Researcher: The target is ectoine dioxygenase from Alphaproteobacteria: MKLSEIQIDDFNSDGYLFLPKLFSDAEIDVLRAELPRIFSLHREEIERDEISEEIRGAFAMHQYSTTFAALLRHPRLLEPAHQILGSDVYCHQFKIITKQPFGKLDFPWHQDFASWHAHDGMPEPKAMNYAVFLDDVNEFNGPIAFIPGSHREGELASEAETLPGITPLYTMNAETIATLVEKNGIVSPKGPAGSAVFFHSCMAHTSAPNISPWPRNIVYLTCNRTDNFIRTPTRPYYYAGHDFEPIFPLPDNCLSTGDHVQRPAT

The starting nanobody, numbered sequentially like the target, is: QVQLVETGGGLVQPGGSLKLSCAASGSGLIFYRMGWYRQAPGKQRELVATMYPGSPYISEDSVKGRFTISRDNAKNTVYLQMNSLKPEDTAVYYCNAKAVQRLGEHYWGQGTQVTVSS

Modeller: All structures and binding outcomes here are computed predictions, not measurements.

Researcher: The first candidate has leucine in place of Tyr57, a CDR2 residue that rests against the target's Ser13 and Arg152. How does it fare?

Modeller: It gives a large predicted loss, with no reliable placement on the target. Leucine is smaller and lacks the flat ring, which this design may need against Arg152.

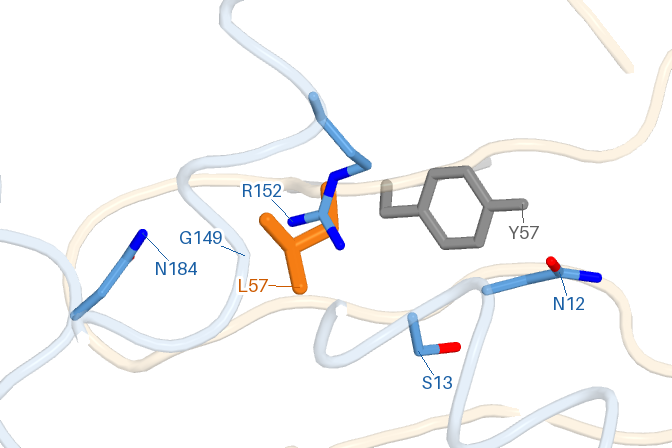
Leucine in place of Tyr57 near the target's Ser13 and Arg152, with the old side chain gray, the new one orange and target residues blue. These views use one predicted model apiece and draw its polar contacts as dashes; the discussion ignores those that don't recur across predictions.

Researcher: What about histidine in place of Arg33? That CDR1 arginine forms salt bridges with the target's Asp10 and Asp14 and touches Ser13.

Modeller: Computed binding goes down sharply, and the complex becomes uncertain. Histidine is shorter and mostly uncharged, so it probably cannot bridge the aspartates.

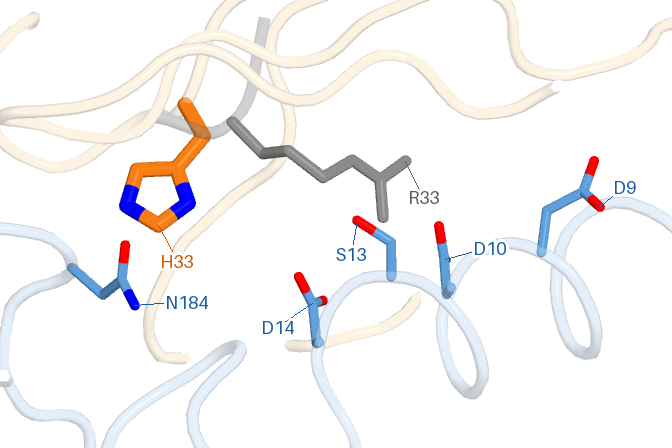
Histidine in place of Arg33, by the target's Asp10, Ser13 and Asp14.

Researcher: Tyr52 in CDR2 hydrogen-bonds to the target's Asp14 and Ser13 backbone, and packs against Asp14, Pro148 and Asn184. Suppose it becomes aspartate?

Modeller: That is predicted to be strongly deleterious, leaving no convincing binding mode. Losing the ring while adding negative charge near Asp14 is the likely problem.

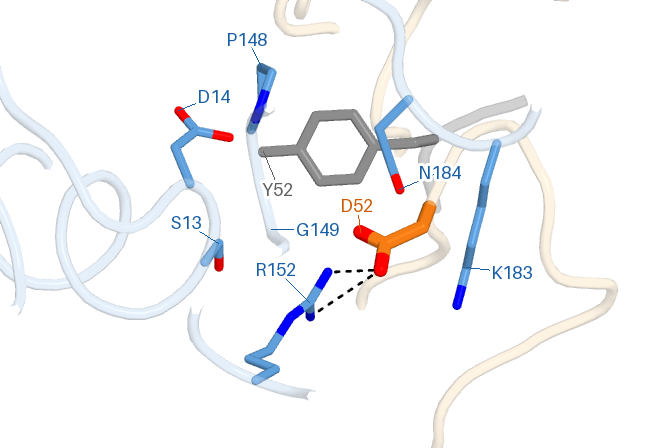
Aspartate in place of Tyr52, among the target's Ser13, Asp14, Pro148 and Asn184.

Researcher: Take leucine in place of Tyr57 again, at the target's Ser13 and Arg152, plus serine in place of Gly104, a CDR3 residue with no stable target contact.

Modeller: The pair is heavily disfavored by the calculation and cannot be placed with confidence. The serine evidently does not rescue the leucine variant.

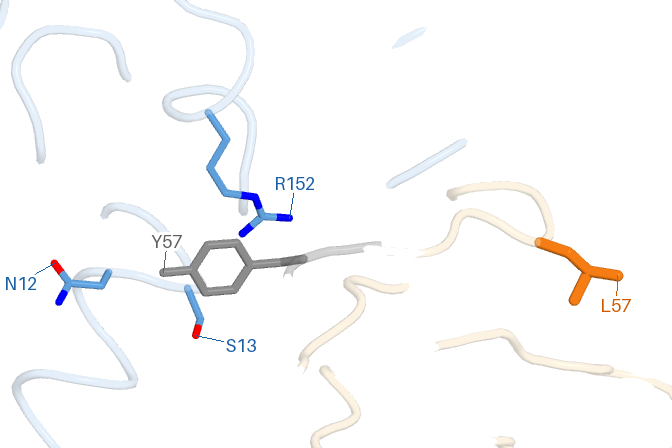
Leucine in place of Tyr57, beside the target's Asn12, Ser13 and Arg152.

Researcher: In CDR3, Arg102 grazes the target's Phe18, while His106 packs against Ile6 and hydrogen-bonds to Asp10. What happens with asparagine in place of Arg102 and valine in place of His106?

Modeller: Predicted affinity falls steeply, and no dependable complex emerges. Valine cannot make the histidine's hydrogen bond, a plausible cause, though the swaps are not separated.

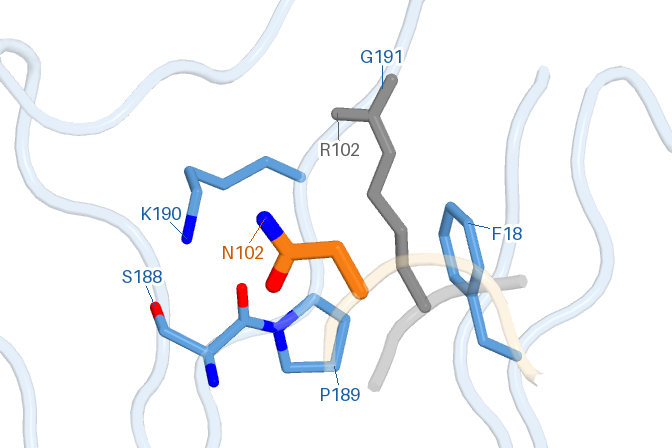
Asparagine in place of Arg102, near the target's Phe18 and Pro189.

Researcher: The binder's Arg33 and CDR3 Lys98 both form salt bridges with the target's Asp10 and Asp14. How about asparagine in place of Arg33, with arginine in place of Lys98?

Modeller: A large predicted loss follows, with the binder's position unresolved. Arginine at 98 apparently cannot make up for the charge removed at 33, and may itself fit poorly.

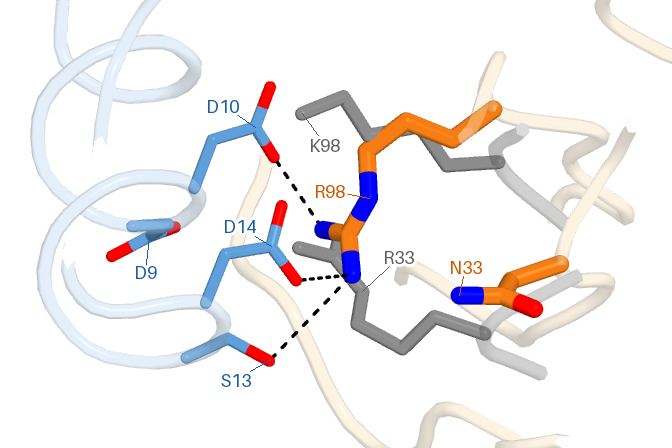
Asparagine in place of Arg33 and arginine in place of Lys98, by the target's Asp10 and Asp14.

Researcher: Another candidate has asparagine in place of CDR2 Pro53, leucine in place of Tyr57 and serine in place of Arg102. The proline brushes the target's Lys183, the tyrosine contacts Ser13 and Arg152, and the arginine skims Phe18.

Modeller: Predicted affinity rises greatly, making this the best design so far, and all three swaps carry forward. The binder's Asn53 packs against the target's Lys183 and forms a backbone-to-backbone hydrogen bond with it. Leu57 keeps the tyrosine's partners, and Ser102 still only skims Phe18.

Unlike proline, asparagine has a backbone NH and allows the loop more freedom, which may help CDR2 settle. No swap can be credited alone, but the effect of leucine at 57 evidently depends on the surrounding sequence.

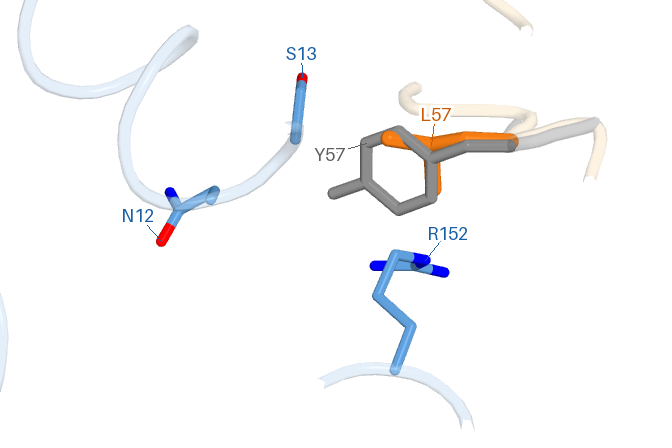
Leucine in place of Tyr57, shown with the target's Asn12, Ser13 and Arg152.

Researcher: On that design, what does aspartate in place of His106 do? The histidine contacts the target's Ile6 and Asp10.

Modeller: It is predicted to be severely deleterious, and no trustworthy pose remains. Aspartate probably repels Asp10 and covers Ile6 poorly. Like valine, it lacks histidine's combination of a ring and a hydrogen-bond donor.

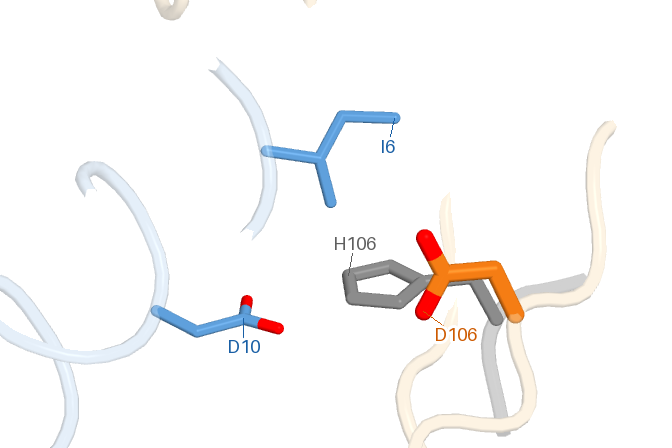
Aspartate in place of His106, next to the target's Ile6 and Asp10.

Researcher: And lysine in place of Arg33, which pairs with the target's Asp10 and Asp14 and leans on Ser13?

Modeller: Computed binding goes down. Lysine keeps the salt bridges, hydrogen-bonds to Ser13 and packs against Asp14, but the binder's framework Tyr37 loses a hydrogen bond to the target's Asp9. Charge alone seems insufficient: arginine's broad guanidinium group may hold the helix in better alignment.

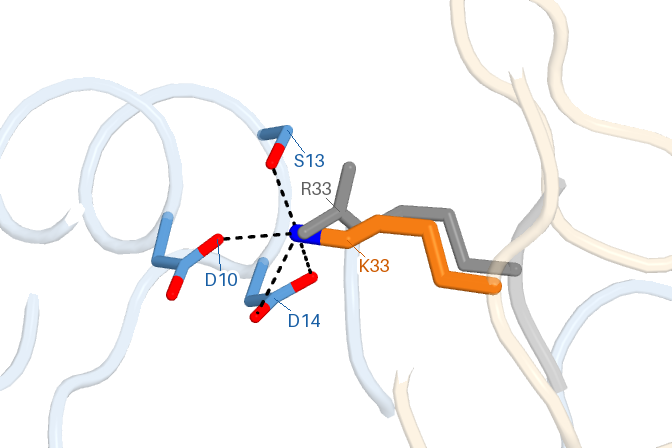
Lysine in place of Arg33, facing the target's Asp10, Ser13 and Asp14.

Researcher: Does histidine in place of Arg33, at those same target aspartates, behave differently in the best design so far?

Modeller: It again brings a large predicted loss and an unreliable complex. Its faring worse than lysine suggests that this position needs reach and a full positive charge.

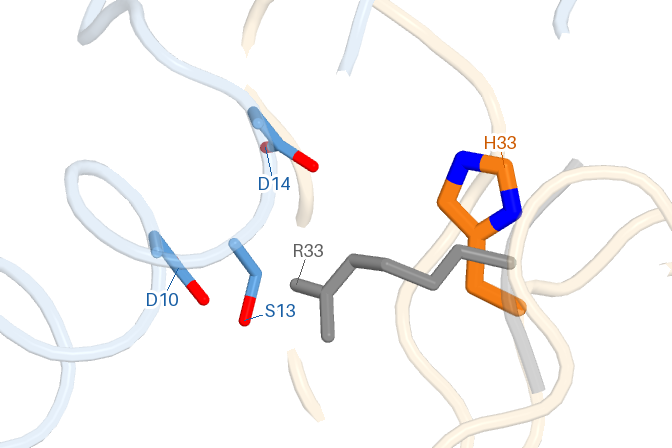
Histidine in place of Arg33, with the target's Asp10, Ser13 and Asp14.

Researcher: The binder's Leu57 lies against the target's Ser13 and Arg152. What about glutamate there?

Modeller: It is disfavored by the calculation. Glutamate forms a salt bridge with Arg152 but gives up Ser13. The binder's Tyr37 also loses its bond to Asp9, and its Asn53 stops packing against Lys183. An exposed salt bridge may not repay the cost of shedding water and losing those contacts.

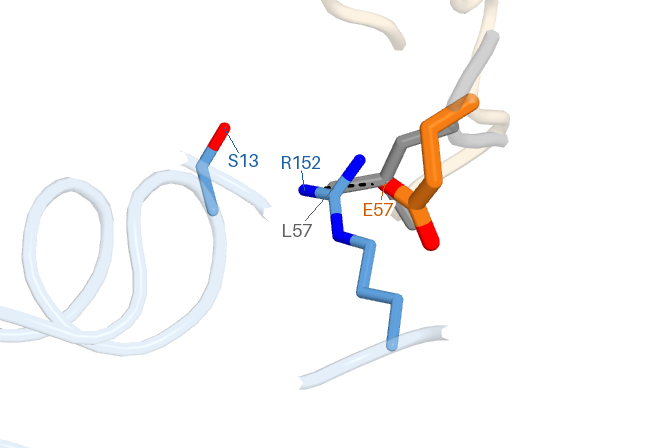
Glutamate in place of Leu57, beside the target's Ser13 and Arg152.

Researcher: Consider histidine in place of Tyr52 with lysine in place of Leu57. The tyrosine contacts the target's Asp14, Pro148 and Asn184, and the leucine Ser13 and Arg152.

Modeller: Predicted affinity falls. His52 hydrogen-bonds to Asp14 and Arg152 and still packs against Pro148 and Asn184, though no longer Asp14. Lys57 touches only Arg152, and the binder's Asn53 loses its packing against Lys183. Either the smaller ring or the positive charge beside Arg152 could be responsible.

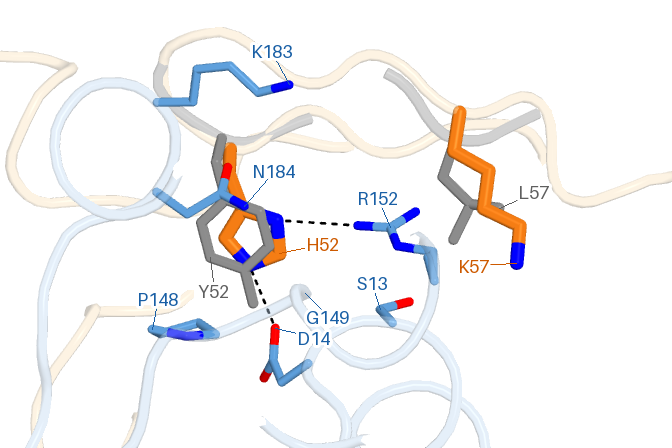
Histidine in place of Tyr52 and lysine in place of Leu57, near the target's Asp14, Pro148, Arg152 and Asn184.

Researcher: What about serine in place of Gly104 by itself? The glycine has no lasting contact with the target.

Modeller: That is predicted to be beneficial, and it joins the best design so far. Ser104 packs against the target's Phe18 and Pro20. The binder's CDR1 Tyr32 gains hydrogen bonds to Asp14 and Tyr16, and its Arg33 shifts its packing from Ser13 to Asp14. Its Tyr37 loses the bond to Asp9, and its Tyr52 no longer packs against Asp14.

A small side chain may fill a gap and steady CDR3, a benefit that did not show in the earlier pairing with leucine at 57.

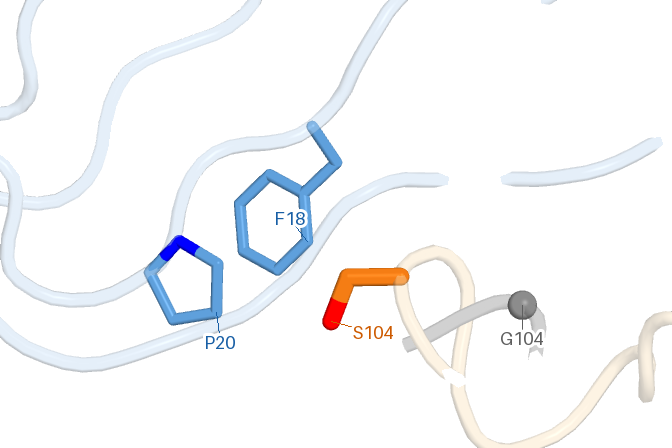
Serine in place of Gly104, by the target's Phe18 and Pro20.

Researcher: Now take aspartate in place of Leu29 and lysine in place of Gly54. The CDR1 leucine has no consistent target contact, while the CDR2 glycine bonds backbone to backbone with the target's Lys183.

Modeller: Computed binding goes up, and both swaps enter the best design so far. Lys54 keeps the backbone bond and adds packing and a salt bridge with the target's Glu182, while Asp29 stays out of steady contact. The binder's Ser55 gains a backbone bond to Lys183, and its Tyr37 touches Ile6 and regains Asp9. However, its Asn53 loses packing against Lys183, and its Lys98 loses the salt bridge to Asp14.

The new charge pair is a plausible reason, but a contribution from Asp29 cannot be excluded.

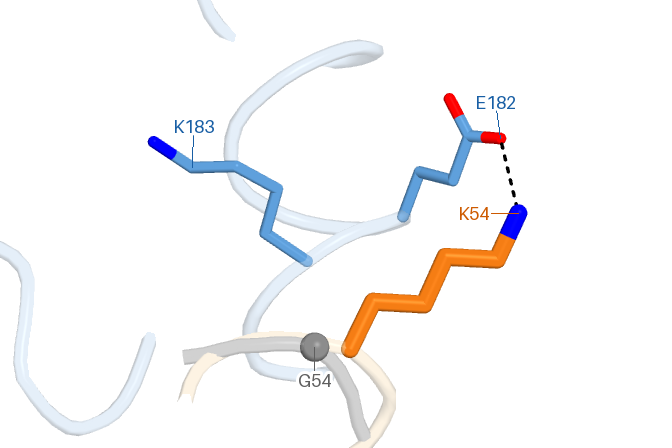
Lysine in place of Gly54, near the target's Glu182 and Lys183.

Researcher: How about glutamine in place of Thr50 and arginine in place of Ser55, both in CDR2? The threonine grazes the target's Ser13. The serine packs against Lys183 and hydrogen-bonds to its backbone and to Asn184.

Modeller: The pair is predicted to be about neutral and is not kept. Gln50 remains marginal. Arg55 retains the Lys183 contacts and adds a salt bridge to the target's Glu153, but packs against Asn184 instead of hydrogen-bonding. The binder's Tyr37 loses Ile6 and its Ser104 loses Phe18, so gains and losses may cancel.

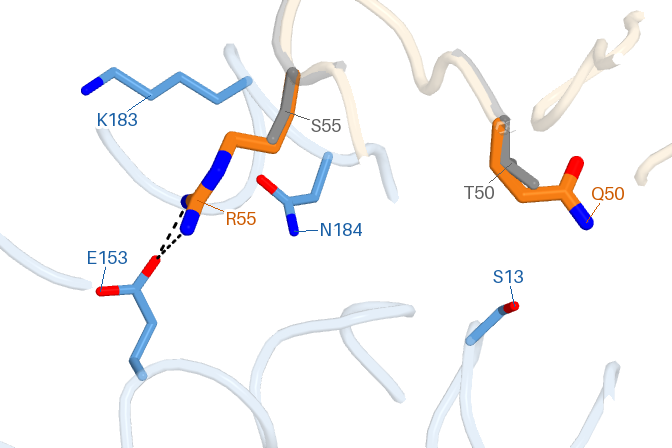
Glutamine in place of Thr50 and arginine in place of Ser55, with the target's Ser13, Glu153, Lys183 and Asn184.

Researcher: Which design is best overall?

Modeller: The one carrying Asp29, Asn53, Lys54, Leu57, Ser102 and Ser104. Its predicted binding is far better than the starting design's, with a confidently modelled interface.

Its sequence is: QVQLVETGGGLVQPGGSLKLSCAASGSGDIFYRMGWYRQAPGKQRELVATMYNKSPLISEDSVKGRFTISRDNAKNTVYLQMNSLKPEDTAVYYCNAKAVQSLSEHYWGQGTQVTVSS

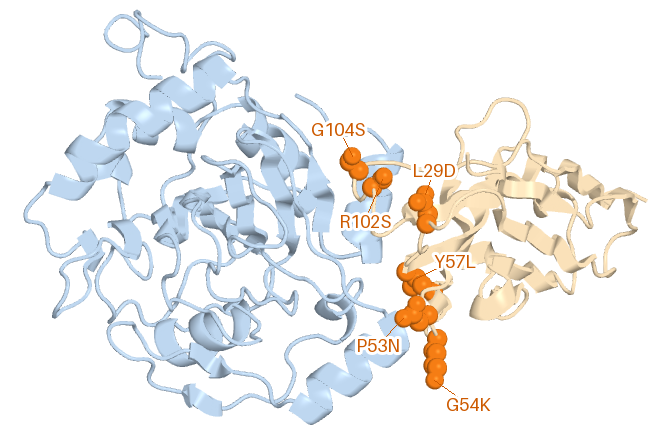
The final complex, with the target pale blue, the binder pale orange and side chains that differ from the start as orange spheres.

Researcher: What does this target want from a binder?

Modeller: The predictions favor positive charge and hydrogen-bond donors against the target's Asp10 and Asp14, supplied by the binder's Arg33, Lys98, His106, Tyr32 and Tyr52. Arginine is preferred at 33, and the tyrosines also cover the target's Pro148.

In CDR2, they favor backbone bonding from positions 53 to 55 to the target's Lys183, with lysine at 54 reaching Glu182. Position 57 suits uncharged packing against Ser13 and Arg152, although leucine is favored only alongside the swaps at 53 and 102. In CDR3, Leu103 and a small serine at 104 cover the hydrophobic patch around the target's Phe18, while framework Tyr37, Leu47 and Trp108 meet its Ile6 and Asp9.

They disfavor aspartate at binder positions 52 and 106, shorter or neutral residues at 33, and charge at 57. An added salt bridge brings no predicted gain in the candidates that give up Ser13 or Phe18 packing at positions 57 or 104.